Computed effects of mutations in a three-helix minibinder against a helix-turn-helix DNA-binding protein

The target was a helix-turn-helix DNA-binding domain protein, and the sequence used here may be one domain of it. Proteins of this class commonly use a helix of the motif to read DNA. The binder was a 63-residue minibinder. Every structure and every binding result below was calculated, and none was measured in a laboratory.

Target sequence: MDAETETETTAMQQITDQDTARRALNKVRDDLKRAVDSLSDRTDDMRDKVVATRPKGLLTVDEMAQAIKRDRNYVDSIWSAHGETTKGKQTRVPVAEDADPERARFEYESLVNVAADQRRALGLVTTARAERDRVVALVYGSKLLGPSAIAAAVDVDRNHVLRIARKAGVKPVHRTGSKNQYTTTSK

Starting binder sequence: SSSRLYLMAFDLLKYLLVESKDPDNRAQGRELARQLKRRDPALYYEVMDEIKYEIEEEEEEDE

The predicted pose of the binder on its target:
């Protein structure tokens, strides 16, 4: 019997010991990191397309903002971060009277497409974050690992672990019958 | 890496701007958001978009 066959586990709901808990936490940490890396790549693709589209004179700032479903400030911020934009004067490229409408339509749809890919990647990050939070709450509620060990395993701070558990309805270990005296940040 | 920065920025800004009820935390969150917007506007807008997206999914928790 080889180790790869023995160690293949699909039991994300079967977390029964500390080693299994750490592996499940590490997996959701890594899955979320990969999703964020992909979001970063799709955001770079979208930003690069905005930068490449600007000098063509085919679309106004408003049309580019519409295509990517952002406000004008976002488009302007992309140009400022690129470092090649005119300082203090954002390009107000007028719709050129001789702009080819077929080329403009193509550039608009290309922006729509890269923005759609970026938004899809954002949804996947949200899903991966929710799965991380679910596993954190499961491990915390099972009492297999303390909040500091959980935090280390998913690479967040300890207070974030406690916030995740509270939001999921997992009772804190130190809660007693005493009531809060003020609006406090939770422990 | 940029992934760690994104995750830290999201976690911190969501806590300071949305989850905390402390006015001092909210003021600090707004100032940190302004600083992030100035330094890395693309990261700022991505973080704020995700924060808004999660607020909309959590409609039951009113503020």
């Amino acid at each position: 019997m080889d180790a790869e066959t023995e160690t293949e586990t699909t039991a994300m709901q079967q977390i029964t010991d500390q080693d299994t808990a750490r592996r499940a936490l590490n997996k959701v940490r890594d899955d979320l990191k990969r999703a964020v890396d992909s979001l970063s790549d799709r955001t770079d693709d979208m930003r690069d397309k905005v930068v490449a589209t600007r000098p063509k004179g085919l679309l106004t700032v408003d049309e580019m903002a519409q295509a990517i479903k952002r406000d004008r400030n976002y488009v302007d911020s992309i140009w400022s971060a690129h470092g090649e934009t005119t300082k203090g004067k954002q390009t107000r490229v007028p719709v050129a009277e001789d702009a080819d409408p077929e080329r403009a339509r193509f550039e608009y749809e290309s922006l729509v497409n890269v923005a759609a890919d970026q938004r899809r990647a954002l949804g996947l990050v949200t899903t991966a974050r929710a799965e991380r939070d679910r596993v954190v709450a499961l491990v915390y509620g099972s009492k297999l690992l303390g909040p500091s060990a959980i935090a280390a395993a998913v690479d967040v701070d300890r207070n974030h672990v406690l916030r995740i558990a509270r939001k999921a309805g997992v009772k804190p270990v130190h809660r007693t019958g005493s009531k809060n005296q003020y609006t406090t940040t939770s422990k | 890496s940029s992934s760690r920065l994104y995750l830290m920025a999201f976690d911190l800004l969501k806590y300071l701007l949305v989850e905390s009820k402390d006015p001092d935390n909210r003021a600090q969150g707004r100032e940190l958001a302004r600083q992030l917007k100035r330094r890395d506007p693309a990261l700022y807008y991505e973080v704020m978009d995700e924060i808004k997206y999660e607020i909309e999914e959590e409609e039951e928790e009113d503020e």

The site on the target was formed mostly by helices, with loop residues R70, D71, D155 and V156 at its edges. It combined two kinds of surface. Nonpolar side chains were supplied by L32, V36, L39, I78, A81, L122 and V125. Around them lay many basic residues, including R47, R119, R129, R132, R163 and K167. A binder for this site therefore had to cover greasy patches while answering a good deal of positive charge. The modelling gave no trustworthy placement of the starting binder on this site, so the contacts of its residues could not be stated at the outset. The starting binder served as the first working design, and each step was compared with the working design of the moment.

Step 1 was F10E, in the first helix of the binder. Comparing F10E with the working design for binding, the prediction gave the advantage to the working design, which was kept. The mutation exchanged a large aromatic side chain for a negatively charged one. Neither version had a reliable placement, so no contact could be named as lost. One possible reason is that nonpolar surface was given up at this position.

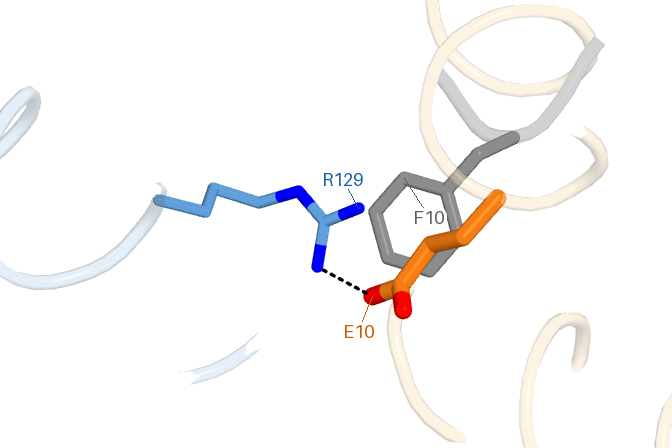
Close-up of F10E, with the old side chain in gray, the new one in orange and the target's R129 in blue. The close-ups each come from a single predicted structure, whose polar contacts are dashed; only those that persist from model to model count as bonds in the text.

Step 2 joined two mutations, L7A/E50V, the first in helix 1 and the second in helix 3 of the binder. With L7A/E50V in place, the binder was predicted to underperform the working design, which stayed unchanged. L7A cut a bulky nonpolar side chain down to a methyl group, while E50V replaced a charged side chain with a nonpolar one. The two were made together and neither version was placed with confidence, so the loss cannot be assigned to either mutation.

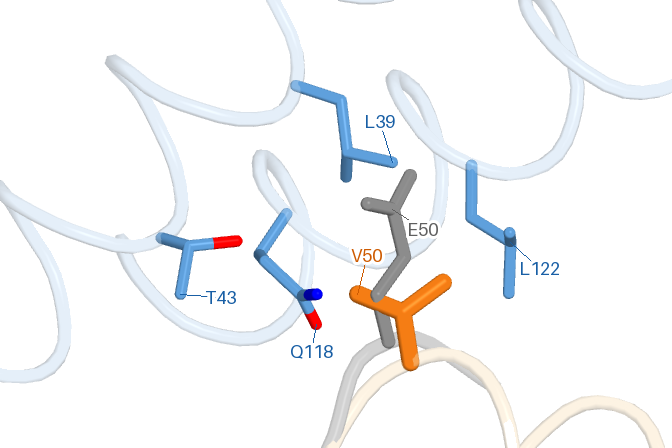
Close-up of E50V, with the old binder laid onto the new pose and the target's L39, T43, Q118 and L122 drawn.

Step 3 was F10L, a return to position 10 of helix 1. Adding F10L to the binder was predicted to make binding weaker, and the working design was retained. Leucine is nonpolar like phenylalanine but lacks the aromatic ring. Keeping a greasy side chain was thus not enough to preserve the predicted binding here. Without a dependable pose, the contacts did not show why.

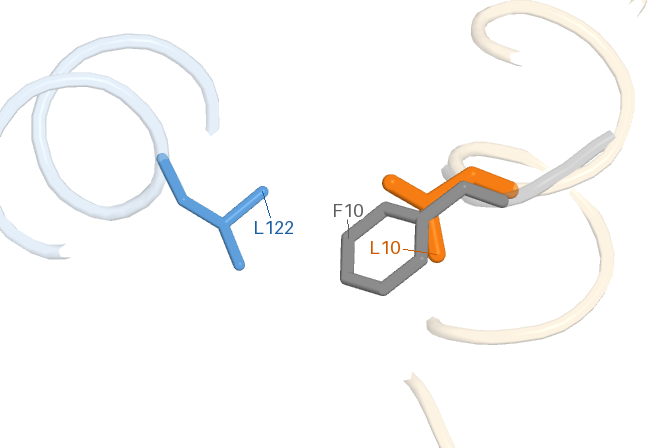
Close-up of F10L, with the old binder laid onto the new pose and the target's L122 drawn.

Step 4 was D11V, at the neighboring position in helix 1. Next to the working design, the D11V variant was predicted to bind the target worse, so it was not carried forward. Valine removed a negative charge from a binder facing a site rich in arginine and lysine. Loss of that charge may have contributed, although the partners of D11 were still unknown at this point.

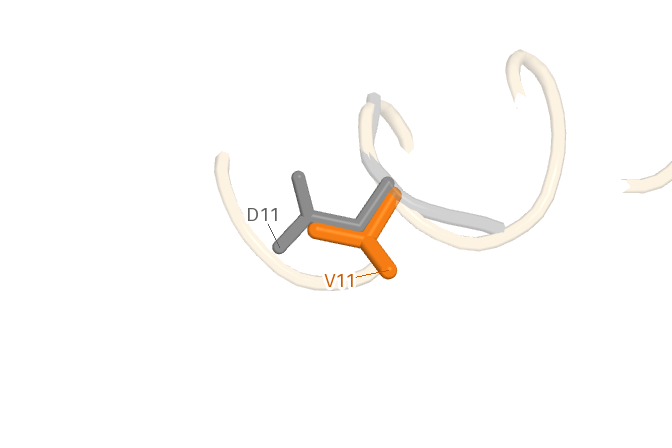
Close-up of D11V, with the old binder laid onto the new pose and no target residue close enough to be drawn.

Step 5 was Y6F, also in helix 1. The sequence containing Y6F was predicted to bind the target more loosely, and the working design remained in place. The mutation was small: the aromatic ring stayed and only the hydroxyl group went. This implies that the hydroxyl was of some use, but no confident contact was available to show what it did.

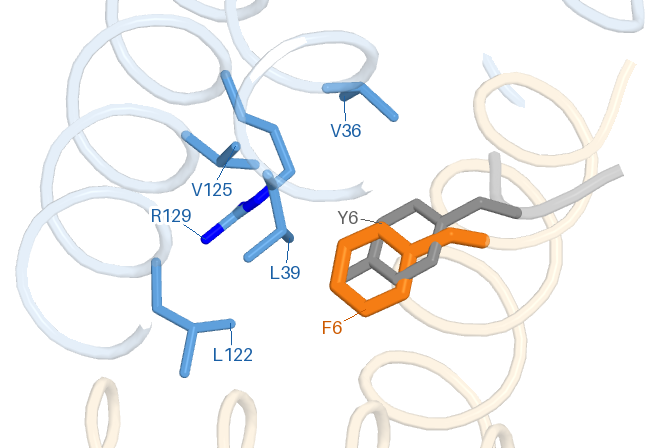
Close-up of Y6F, with the target's V36, L39, L122, V125 and R129 drawn.

Step 6 was E19Y, toward the end of helix 1. Comparing E19Y with the working design for binding, the predicted advantage went to the working design, which was kept. Tyrosine brought a larger aromatic side chain but took away the negative charge of glutamate. Against a basic surface that exchange was plausibly unfavorable, though the uncertain placement left the inference without direct support.

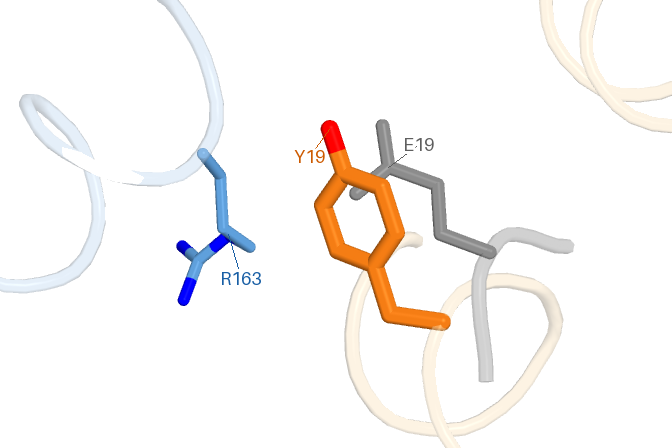
Close-up of E19Y, with the target's R163 drawn.

Step 7 was S3N, near the start of helix 1. With S3N in place, the binder was predicted to underperform the working design, which again stood. Both side chains are polar and uncharged, and asparagine is the larger. The extra bulk may have been poorly accommodated, but the contacts of neither residue were known well enough to test that idea.

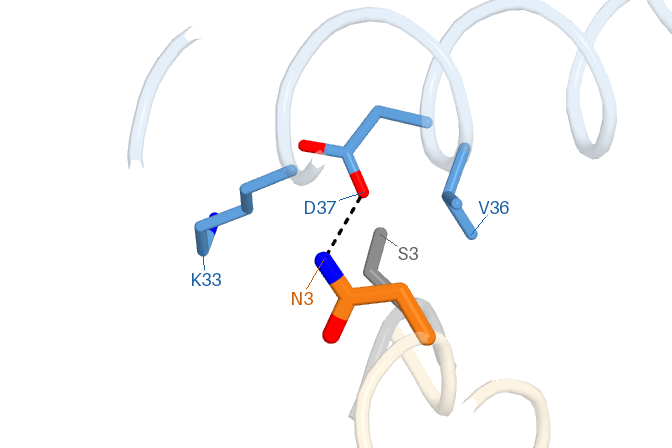
Close-up of S3N, with the target's K33, V36 and D37 drawn.

Step 8 was E50Q, in helix 3. Adding E50Q to the binder was predicted to make binding much tighter, and the variant became the working design. The binder now had a confident placement. The side chain of Q50 hydrogen-bonded to the backbone of the target's L122 and also to T126, and it packed against L122 and V125. Glutamine has nearly the size of glutamate without its charge, so a neutral polar side chain probably suited this mixed polar and nonpolar spot better. The contacts of E50 itself remained unknown, which limits the comparison.

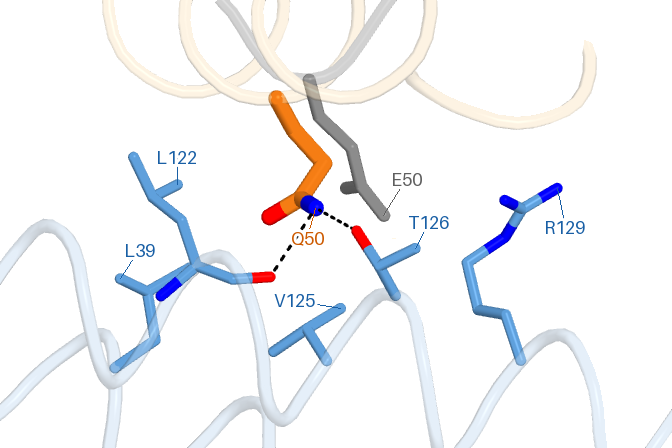
Close-up of E50Q, with the target's L39, L122, V125, T126 and R129 drawn.

Step 9 was Q50V, at the same position. Next to the working design, the Q50V variant was predicted to bind the target far worse, so Q50 was kept. Valine could still offer nonpolar surface to L122 and V125, but its side chain cannot form the hydrogen bonds that Q50 made to the L122 backbone and to T126. The confident placement disappeared as well. Loss of those hydrogen bonds is the likeliest reason.

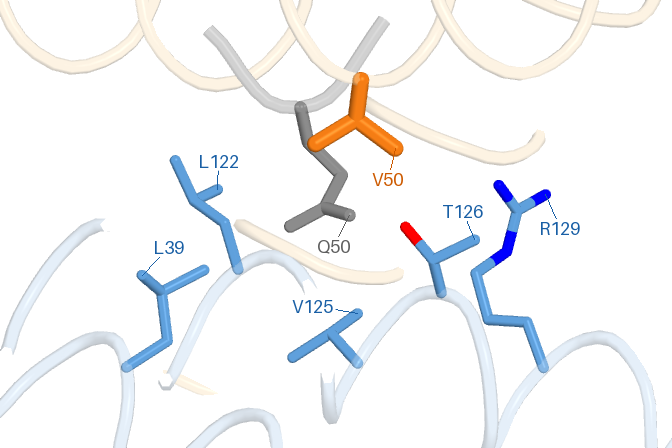
Close-up of Q50V, with the target's L39, L122, V125, T126 and R129 drawn.

Step 10 joined F10K/D11P, two adjacent mutations in helix 1. The sequence containing F10K/D11P was predicted to bind the target much more loosely, and the working design was unchanged. Before the mutations, F10 packed against the target's R129, while D11 formed salt bridges with R129 and R132 and packed against H160. Afterward there was no confident placement. The pair put a positive charge near arginine and removed a negative one, which may explain the loss, but the separate contributions of F10K and D11P are unknown.

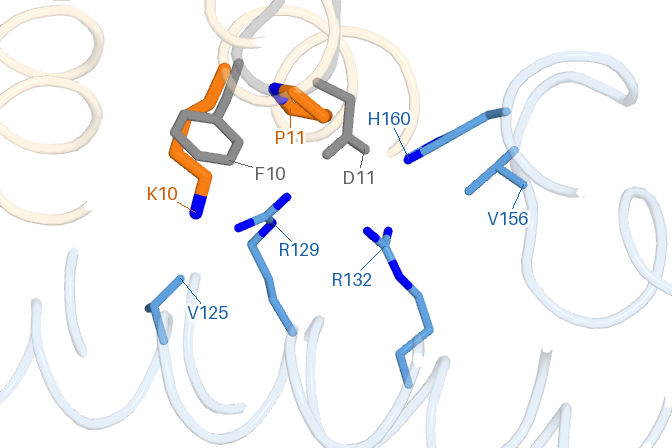
Close-up of D11P and F10K, with the variant laid onto the earlier design's pose and the target's V125, R129, R132, V156 and H160 drawn.

Step 11 was D49A, in helix 3. Comparing D49A with the working design for binding, the predicted advantage went to the variant, which became the working design. D49 had formed a salt bridge with the target's R70 and packed against L122. A49 made only marginal contact with both. On contacts alone a loss would have been expected, so they do not explain this result.

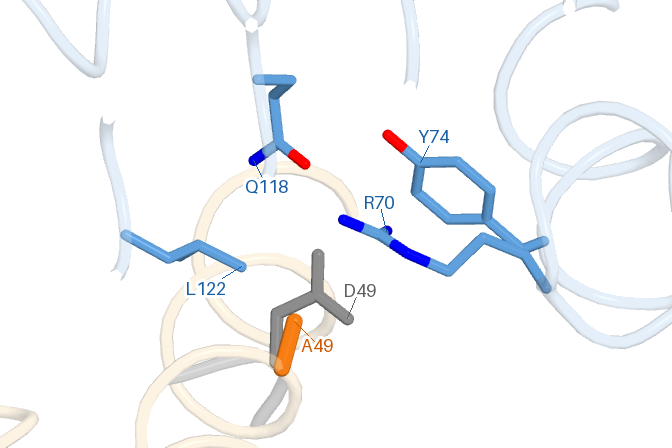
Close-up of D49A, with the target's R70, Y74, Q118 and L122 drawn.

Step 12 joined Y15F/A42L, in helix 1 and helix 3. With Y15F/A42L in place, the binder was predicted to outperform the working design, and both mutations were carried forward. At position 15 the contact hardly changed, since tyrosine and phenylalanine both packed against the target's R163. At position 42 the change was larger. A42 had made only slight contact with R47, whereas L42 packed against R47, Y74, S77 and I78, and its backbone hydrogen-bonded to R47. Nearby, Y45 gained packing on N73, and E46 gained both packing and a salt bridge with R47. The added nonpolar surface of L42 is a reasonable explanation, but the two mutations were not tested apart.

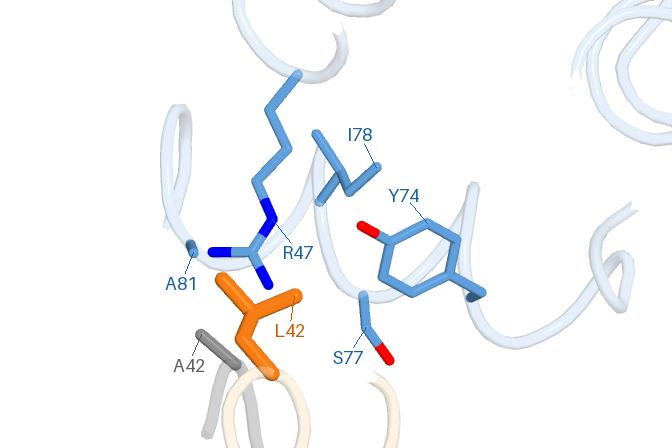
Close-up of A42L, with the target's R47, Y74, S77, I78 and A81 drawn.

Step 13 was E19G, in helix 1. Adding E19G to the binder was predicted to make binding weaker, and the working design was kept. E19 had formed a salt bridge with the target's K167, while G19 had no lasting contact with the target. The lost charge pairing probably accounts for the result, and it agrees with the poorer prediction for E19Y, which also removed the acid.

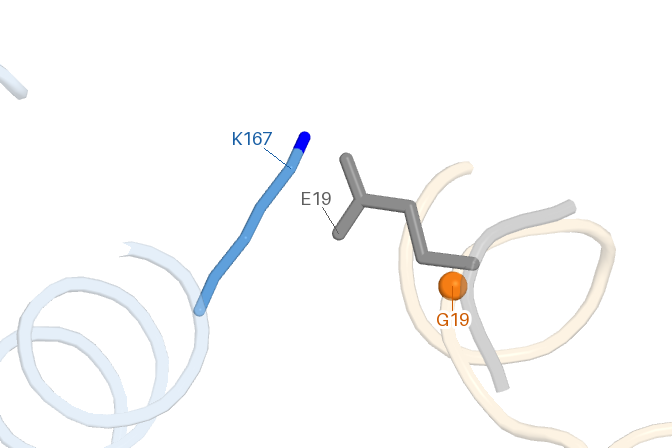
Close-up of E19G, with the target's K167 drawn.

Step 14 was F10V, in helix 1. Next to the working design, the F10V variant was predicted to bind the target better, and it became the working design. Both F10 and V10 packed against the target's R129, so the listed contacts do not account for the gain. A smaller nonpolar side chain was evidently acceptable here. F10L had been predicted to be worse, but in an earlier design that lacked a confident placement.

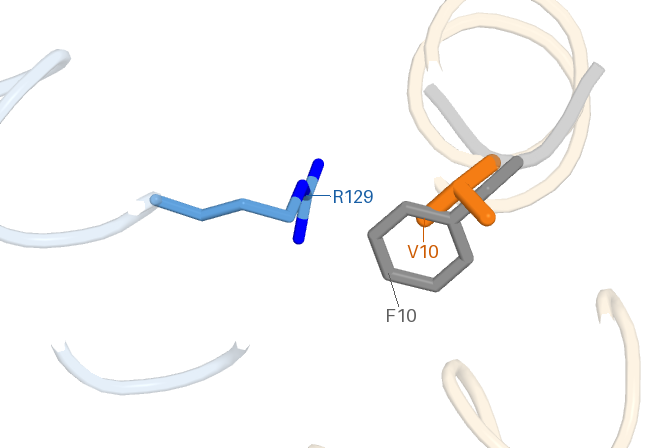
Close-up of F10V, with the target's R129 drawn.

Step 15 was R4L, near the start of helix 1. The sequence containing R4L was predicted to bind the target with about the same tightness, and the working design, with R4, was retained. R4 had packed against the target's D155 and formed a salt bridge with it. L4 kept the packing but could not keep the salt bridge. That charge pair therefore seems to have added little to the predicted binding.

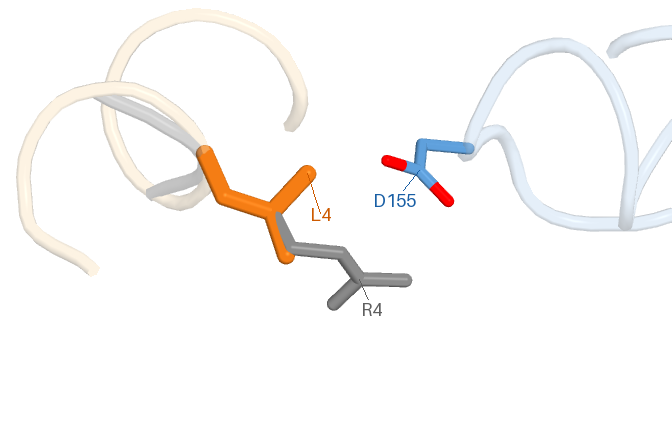
Close-up of R4L, with the target's D155 drawn.

The best design overall was the one reached at step 14, which carried F10V, Y15F, A42L, D49A and E50Q. It was predicted to bind far better than the starting binder, with a confident interface.

Final binder sequence: SSSRLYLMAVDLLKFLLVESKDPDNRAQGRELARQLKRRDPLLYYEVMAQIKYEIEEEEEEDE

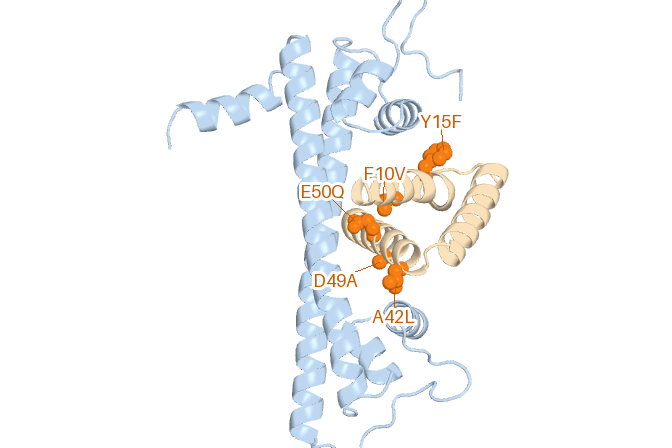
The whole final complex, with the target in pale blue, the binder in pale orange and the side chains that differ from the start shown as orange spheres.

Taken together, the predictions favor a binder that sets two helices against this target. In helix 3, position 50 carried the clearest lesson: it wants a neutral side chain able to hydrogen-bond, as glutamine did with L122 and T126, and valine should be avoided there. Position 42 appears to want a bulky nonpolar side chain against Y74, S77 and I78, although A42L was tested only alongside Y15F. Y45 and Y53 lay over neighboring parts of the site, and E46, E54 and E56 paired with its arginines, but none of these was mutated.

In helix 1, acids are favored where they meet basic residues: D11 with R129 and R132, and E19 with K167. Replacing either was predicted to be harmful, though D11P was tested only together with F10K. Position 10 favors a modest nonpolar side chain, with valine the best found. Glutamate was worse there, and lysine was part of a strongly unfavorable pair. Y6 and L7 covered V36 and are best left alone, with the doubt that L7A was never tested by itself. Position 4 tolerated either arginine or leucine. Finally, not every charge pair is worth keeping, since D49A was predicted to help despite losing a salt bridge to R70.